# A nanobody against an ABC transporter ATP-binding protein

A loop aspartate sits at the centre of this site on an ABC transporter ATP-binding protein, with two prolines on one side and a patch of helical leucines on the other.

Target sequence: MTNPPDRPAPAALCVRGLGIRYPRPGRPELRIVDDLDFEVVGGRMHCLAGRSGSGKTSILKAAAGLVRPNAGVVAWSGTAVTQLGDDAVTALRRRHVGYLDQGGVLLSGLTALENVLLPAVPDGETRARGRAARDLLRRLGVGERMRSRPEELSGGERQRVALARALLFDPPLLVVDEPTASLDRENADTVIALLRGLADAGTAVLVSAHDPNLIDAADSRTVMA

Starting nanobody: QVQLQESGGGLVQPGGSLRLSCAASGDIDGIMSTGWYRQAPGHQRELVAVKHQSGYSNYTESVKGRFTISRDNARKMVYLQMNSLKPEDTAVYYCNAREFENSSGRIYVVLYWGQGTQVTVSS

The predicted pose of the binder on its target:
């Protein structure tokens, strides 16, 4: 009998033993999480459920390689990014992770199209990706706004531009912070359906939410205290 | 406007191998990801593997380590190498492509499908 050739393919995101703590001057440290484990595989949506201030954003940023946790391992498709230097993490994140922060933050000095193309700049791919970026903006309903600056966009339009940026390279992992906050029910349900469709189409989706409809749309959840 | 055509299915014994191919034509420049799904009789269609434009791949748990998805952009081909096949892998395998659709300000993910190719793993 030979060793099995069928080792599990690594999850798009694997989080093991995650610890996040923040020092506070003159006060006990703020403990966000200790020893947290979860994973997100392609085709699935995992939700960090909880109220504002429960630490969801901190966990999302650690999972996306934007901040370094105090303990534990974050791995992207088998690569332990918590063991890499910052430049290596940044290079891998460009193609592995799409990050959509709460509110769809864009660089104010750039147009919508330029914001979408930001992930392509370090590798000199802005010309090669121009048509893909324009197509994404059109398909996300903001094609007429591609030359607009962020201050000229509505909150919903900024969010769609930020989503296009997150999707430019079609990453295997999408990390999304409170995507339905401050949206009316109709717009929130549209975003929920979009995220569900991306997961159904094979993307691994990690989302934070307080919205019960988004929590219920996820395949699995971590409930924050 | 994307046309997908699968090939390479067939009958194989347990432990055997098959390689599925998917030829894509039409307006494929906007396609973000391509993948393989399967549907056994009486079951829902399920994700098997997806190859992202980023170069990364995602797999469903039941096929991890046994199946490998690959893409040849120059030939507009997507492949699924299936090793160590088991009877529970018996299904129609579909190639797909993903696109966004905007209808009245609502954005949907739409999947285009090929016609499917039968894979049968008999004991």

All structures and outcomes here are computational predictions, and none comes from an assay. Each variant is made from the template, the best design so far, and compared with it. Mutated positions always belong to the binder.

## 1. Positions 52 and 56

CDR2 takes H to F at position 52 and Y to F at position 56. The histidine hydrogen-bonds to target D170 and lies against P171, P172 and T203, while the tyrosine meets target R95, H96 and P172. This variant is a stronger predicted binder and becomes the template.

F52 loses the hydrogen bond but adds target G202, and F56 adds target L92. Nonpolar rings probably suit the surface around the prolines, though neither mutation is tested alone.

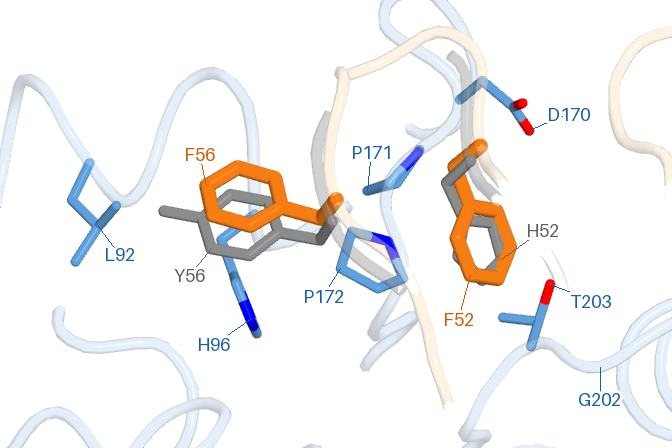
H to F at 52 and Y to F at 56, with old side chains gray, new ones orange, and target residues including L92, D170 and P172 blue. These views use one predicted model apiece and draw its polar contacts as dashes; the text follows the consensus of the predictions, so the two can differ.

## 2. Position 100

The mutation is F to Y at position 100, in CDR3, where the ring rests against target R139, L140, L167, L194 and L198. The call is that predicted binding is flat, so the template stays.

Y100 keeps those contacts and reaches target L136, but contacts elsewhere lapse, including binder R106's salt bridge to target E186. The hydroxyl seems tolerated without net benefit.

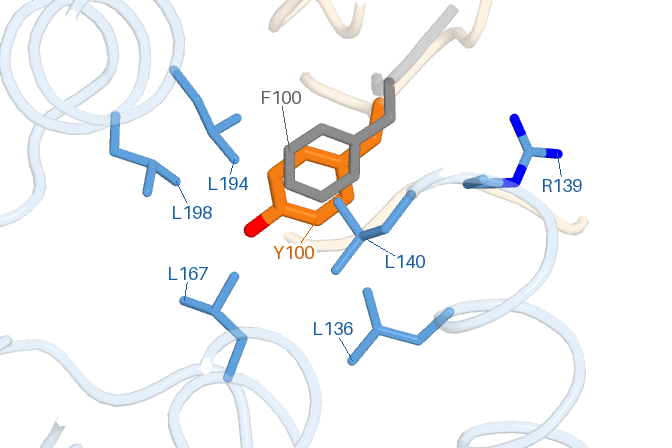
F to Y at 100, among target L136, R139, L140 and L194.

## 3. Positions 52 and 99

F to W at position 52 comes with E to M at position 99. F52 covers target D170 through P172, and E99, in CDR3, forms a salt bridge with target R139. Computed affinity is far lower than the template's.

The variant has no reliable placement on the target. The larger ring may crowd the loop, and methionine cannot replace the charge pairing.

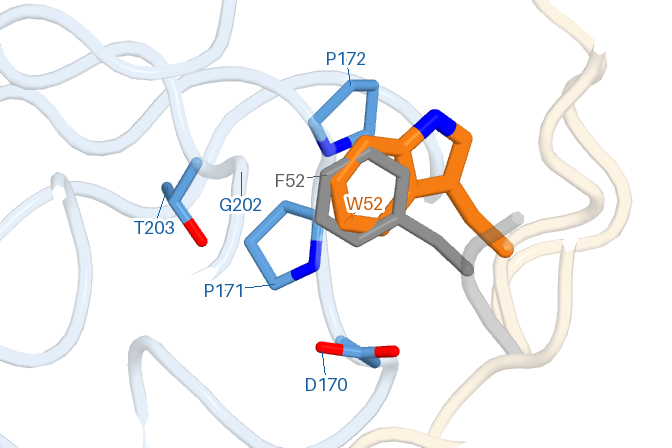
F to W at 52, beside target D170, P171 and P172.

## 4. Position 58

N to F at position 58 replaces a CDR2 residue that touches target G42 and hydrogen-bonds to the backbone of P172 and G202. Modelled affinity decreases sharply.

No dependable bound arrangement emerges. Phenylalanine cannot make the amide's hydrogen bonds and is probably too bulky so close to the target backbone.

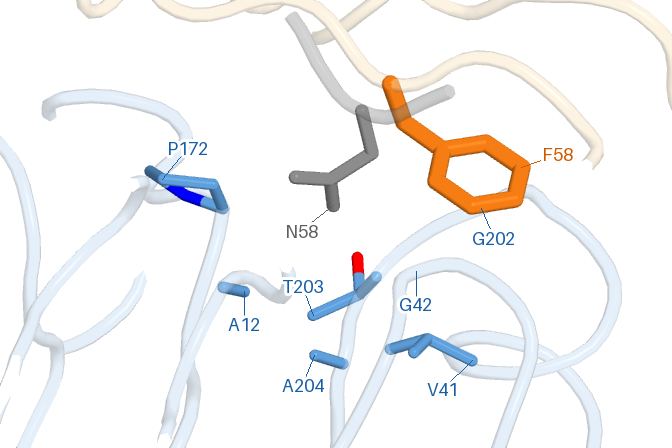
N to F at 58, near target G42, P172 and G202.

## 5. Positions 54 and 100

Next come S to R at position 54 and F to H at position 100. S54, in CDR2, touches target R95 and hydrogen-bonds to the backbone of F169 and D170, while F100 occupies the leucine patch. The pair greatly reduces predicted binding.

The new contacts are uncertain. Arginine may not fit where serine does, and the more polar histidine may suit the leucines poorly.

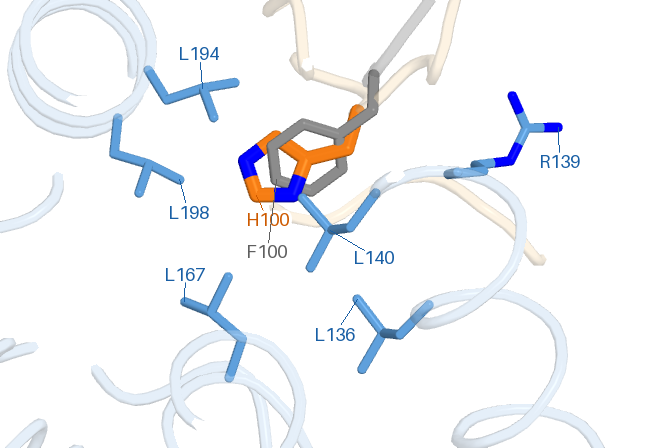
F to H at 100, overlaid on the template's pose with target L140, L167 and L198.

## 6. Position 33

S to E at position 33 alters a CDR1 residue that only grazes target D170 and A201. This variant is expected to be a much weaker binder.

It cannot be placed with confidence. A plausible cause is a longer, negatively charged side chain forced close to the target's aspartate.

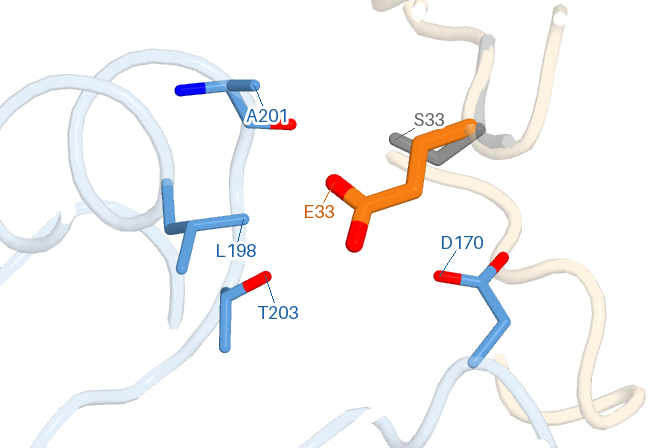
S to E at 33, overlaid on the template's pose with target D170 and A201.

## 7. Positions 32 and 100

M to N at position 32 accompanies F to Q at position 100. M32, in CDR1, contacts target L136, L167 and D170, and F100 shares the same leucine patch. Predicted binding is down steeply.

The binding geometry is unresolved. Exchanging two hydrophobic side chains for amides probably leaves the leucines poorly covered, though the two effects cannot be separated.

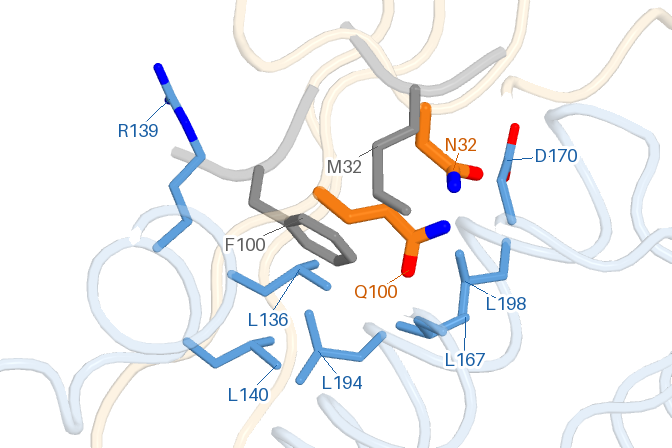
M to N at 32 and F to Q at 100, overlaid on the template's pose with target L136, L167 and D170.

## 8. Positions 54 and 107

S to R at position 54 is paired with I to W at position 107. The serine holds the target backbone at F169 and D170, and the CDR3 isoleucine touches target L140. Modelled affinity is much lower.

No trustworthy complex results. The arginine shared with variant 5 is a suspect, but tryptophan's bulk could also contribute.

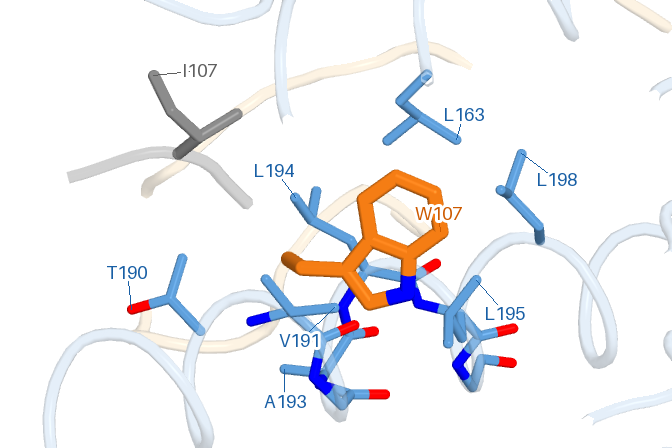
I to W at 107, overlaid on the template's pose with target T190, L194 and L198.

## 9. Positions 107 and 108

CDR3 takes I to P at position 107 and Y to S at position 108. I107 contacts target L140, while Y108 only brushes target L194. Predicted affinity increases, and both mutations enter the template.

P107 keeps target L140 and adds R160, T190 and L194, while S108 stays peripheral. Binder N102 and R106 gain contact with target R139 and T190, respectively. Proline may shape the loop for a closer fit, although removing the tyrosine could also matter.

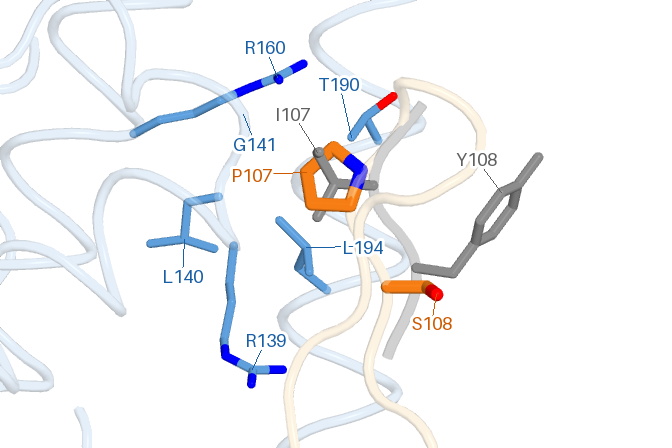
I to P at 107 and Y to S at 108, with target L140, R160, T190 and L194.

## 10. Positions 102 and 107

N to W at position 102 joins P to Q at position 107. N102, in CDR3, hydrogen-bonds to the backbone of target R138, and P107 sits among target L140, R160, T190 and L194. Together the mutations strongly reduce computed binding.

W102 lies against target L140, G141 and R160 without that hydrogen bond, and Q107 loses target T190. The loop may have given up both an anchor and its stiffness.

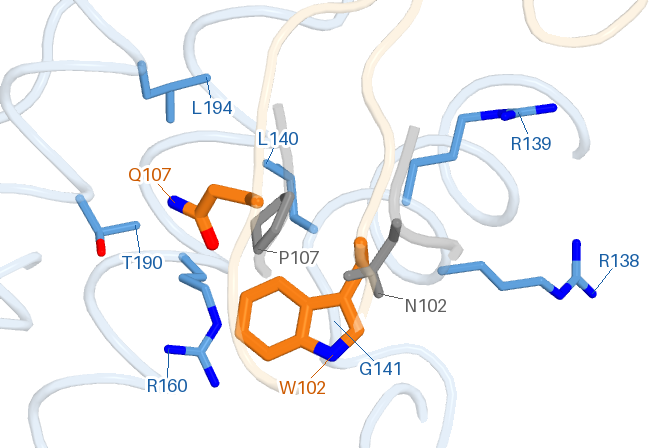
N to W at 102 and P to Q at 107, with target R138, L140 and R160.

## 11. Positions 30 and 52

G to N at position 30 comes with F to W at position 52. The CDR1 glycine skims target R139, and F52 lies over the target's aspartate and proline pair. This variant is a far weaker predicted binder.

Its orientation on the target is unsettled. Together with variant 3, this suggests tryptophan is too large here, though losing glycine's flexibility may also cost something.

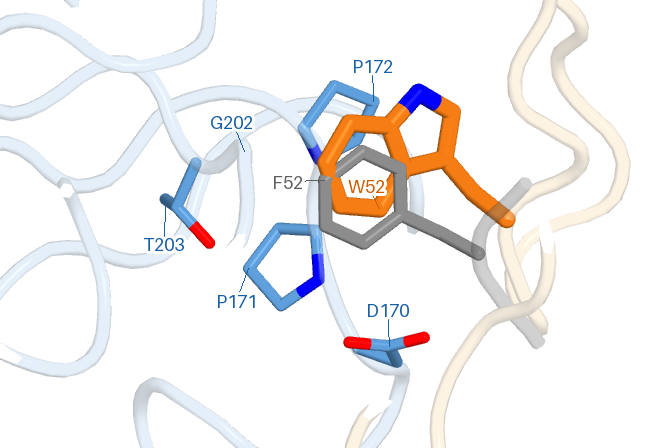
F to W at 52, with target P171, P172 and T203.

## 12. Positions 56 and 100

The mutations are F to N at position 56 and F to L at position 100. F56 contacts target L92, R95, H96 and P172, and F100 spans the leucine patch. Predicted binding is about level, and neither mutation is kept.

N56 retains target P172 and hydrogen-bonds to the backbone of target R95, as binder S54 now does. L100 reaches only target R139 and L140. The new hydrogen bonds may offset the lost packing.

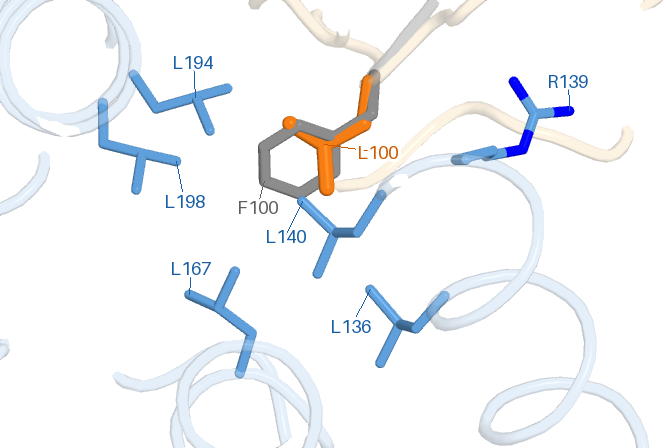
F to L at 100, with target R139, L140, L167 and L194.

## 13. Positions 54 and 57

CDR2 takes S to G at position 54 and S to N at position 57. S54 bonds to the target backbone at F169 and D170, whereas S57 scarcely reaches target S77. Computed affinity is far lower.

G54 loses both hydrogen bonds, and N57 remains marginal. A looser turn at position 54 is the likelier cause, though it is not isolated.

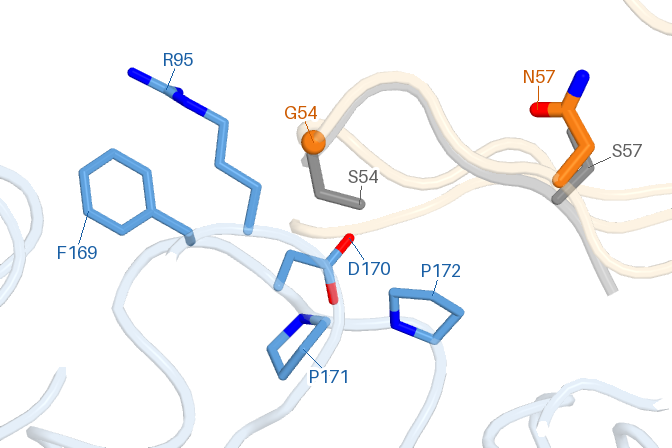
S to G at 54 and S to N at 57, with target R95, F169 and D170.

## 14. Position 53

Q to S at position 53 shortens a CDR2 residue that leans on target D170 and bonds to it through the binder's backbone. Predicted affinity is maintained, and the template keeps glutamine.

S53 adds a hydrogen bond to target D170, while binder S54 and Y59 lose contact with target R95 and A9, respectively. These changes may cancel.

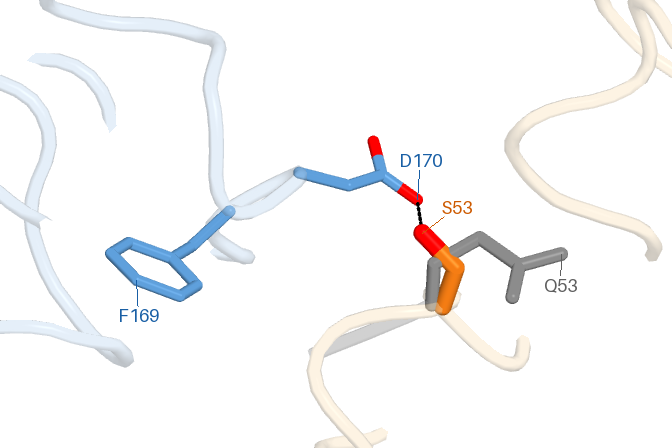
Q to S at 53, beside target F169 and D170.

## 15. Position 32

M to T at position 32 replaces a methionine that, in this template, contacts only target D170. The mutation enhances predicted binding and is carried forward.

T32 hardly meets the aspartate. Binder R98 regains target L198, and binder V109 shifts from target L198 to L194. The contacts do not clearly explain the gain, although a shorter side chain may let CDR3 settle.

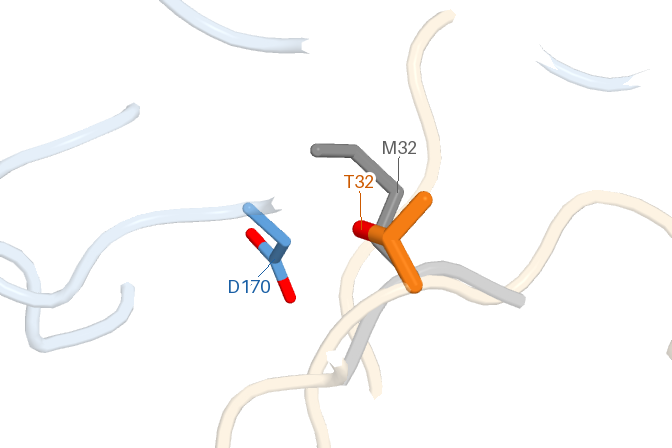
M to T at 32, beside target D170.

## 16. Positions 54 and 56

S to Q at position 54 accompanies F to K at position 56. S54 bonds to target F169 and D170, and F56 covers target L92, R95, H96 and P172. The modelled variant is a much weaker binder.

Q54 loses the hydrogen bonds and touches only target R95, while K56 keeps only target P172. Glutamine may be too long for the turn, and lysine may be repelled by the target's arginine.

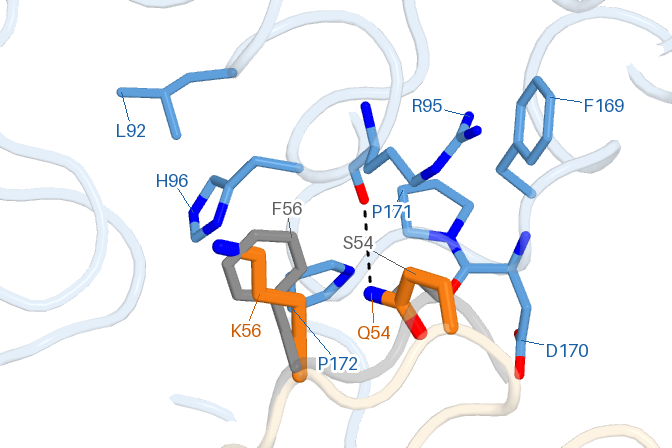
S to Q at 54 and F to K at 56, with target R95, F169, D170 and P172.

## The resulting design

Variant 15 is the best overall, with far better predicted binding than the start. It carries the new residues T32, F52, F56, P107 and S108.

Final sequence: QVQLQESGGGLVQPGGSLRLSCAASGDIDGITSTGWYRQAPGHQRELVAVKFQSGFSNYTESVKGRFTISRDNARKMVYLQMNSLKPEDTAVYYCNAREFENSSGRPSVVLYWGQGTQVTVSS

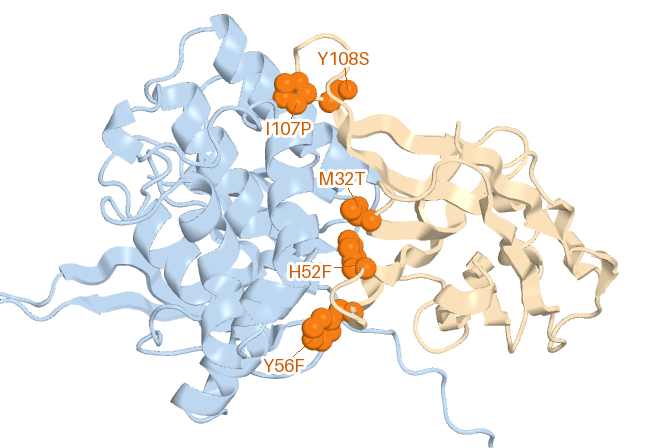
The final complex, with the target pale blue, the binder pale orange and the changed side chains as orange spheres.

Around target D170 and its prolines, the predictions favor a closely fitted CDR2, with phenylalanines at 52 and 56 and small hydrogen-bonding residues at 54 (serine) and 58 (asparagine). In CDR1, they prefer threonine to methionine at 32.

At the leucine patch, they favor a hydrophobic residue at binder position 100, with P107 and S108 nearby. Tyrosine is tolerated at 100, as is leucine when paired with N56. Binder R98, E99 and R106 supply salt bridges to target D170, R139 and E186, respectively.

The clearest things to avoid in the binder are glutamate at 33 and phenylalanine at 58. Paired mutations also argue, less directly, against tryptophan at 52, replacing S54, histidine or glutamine at 100, and replacing N102 and P107 together.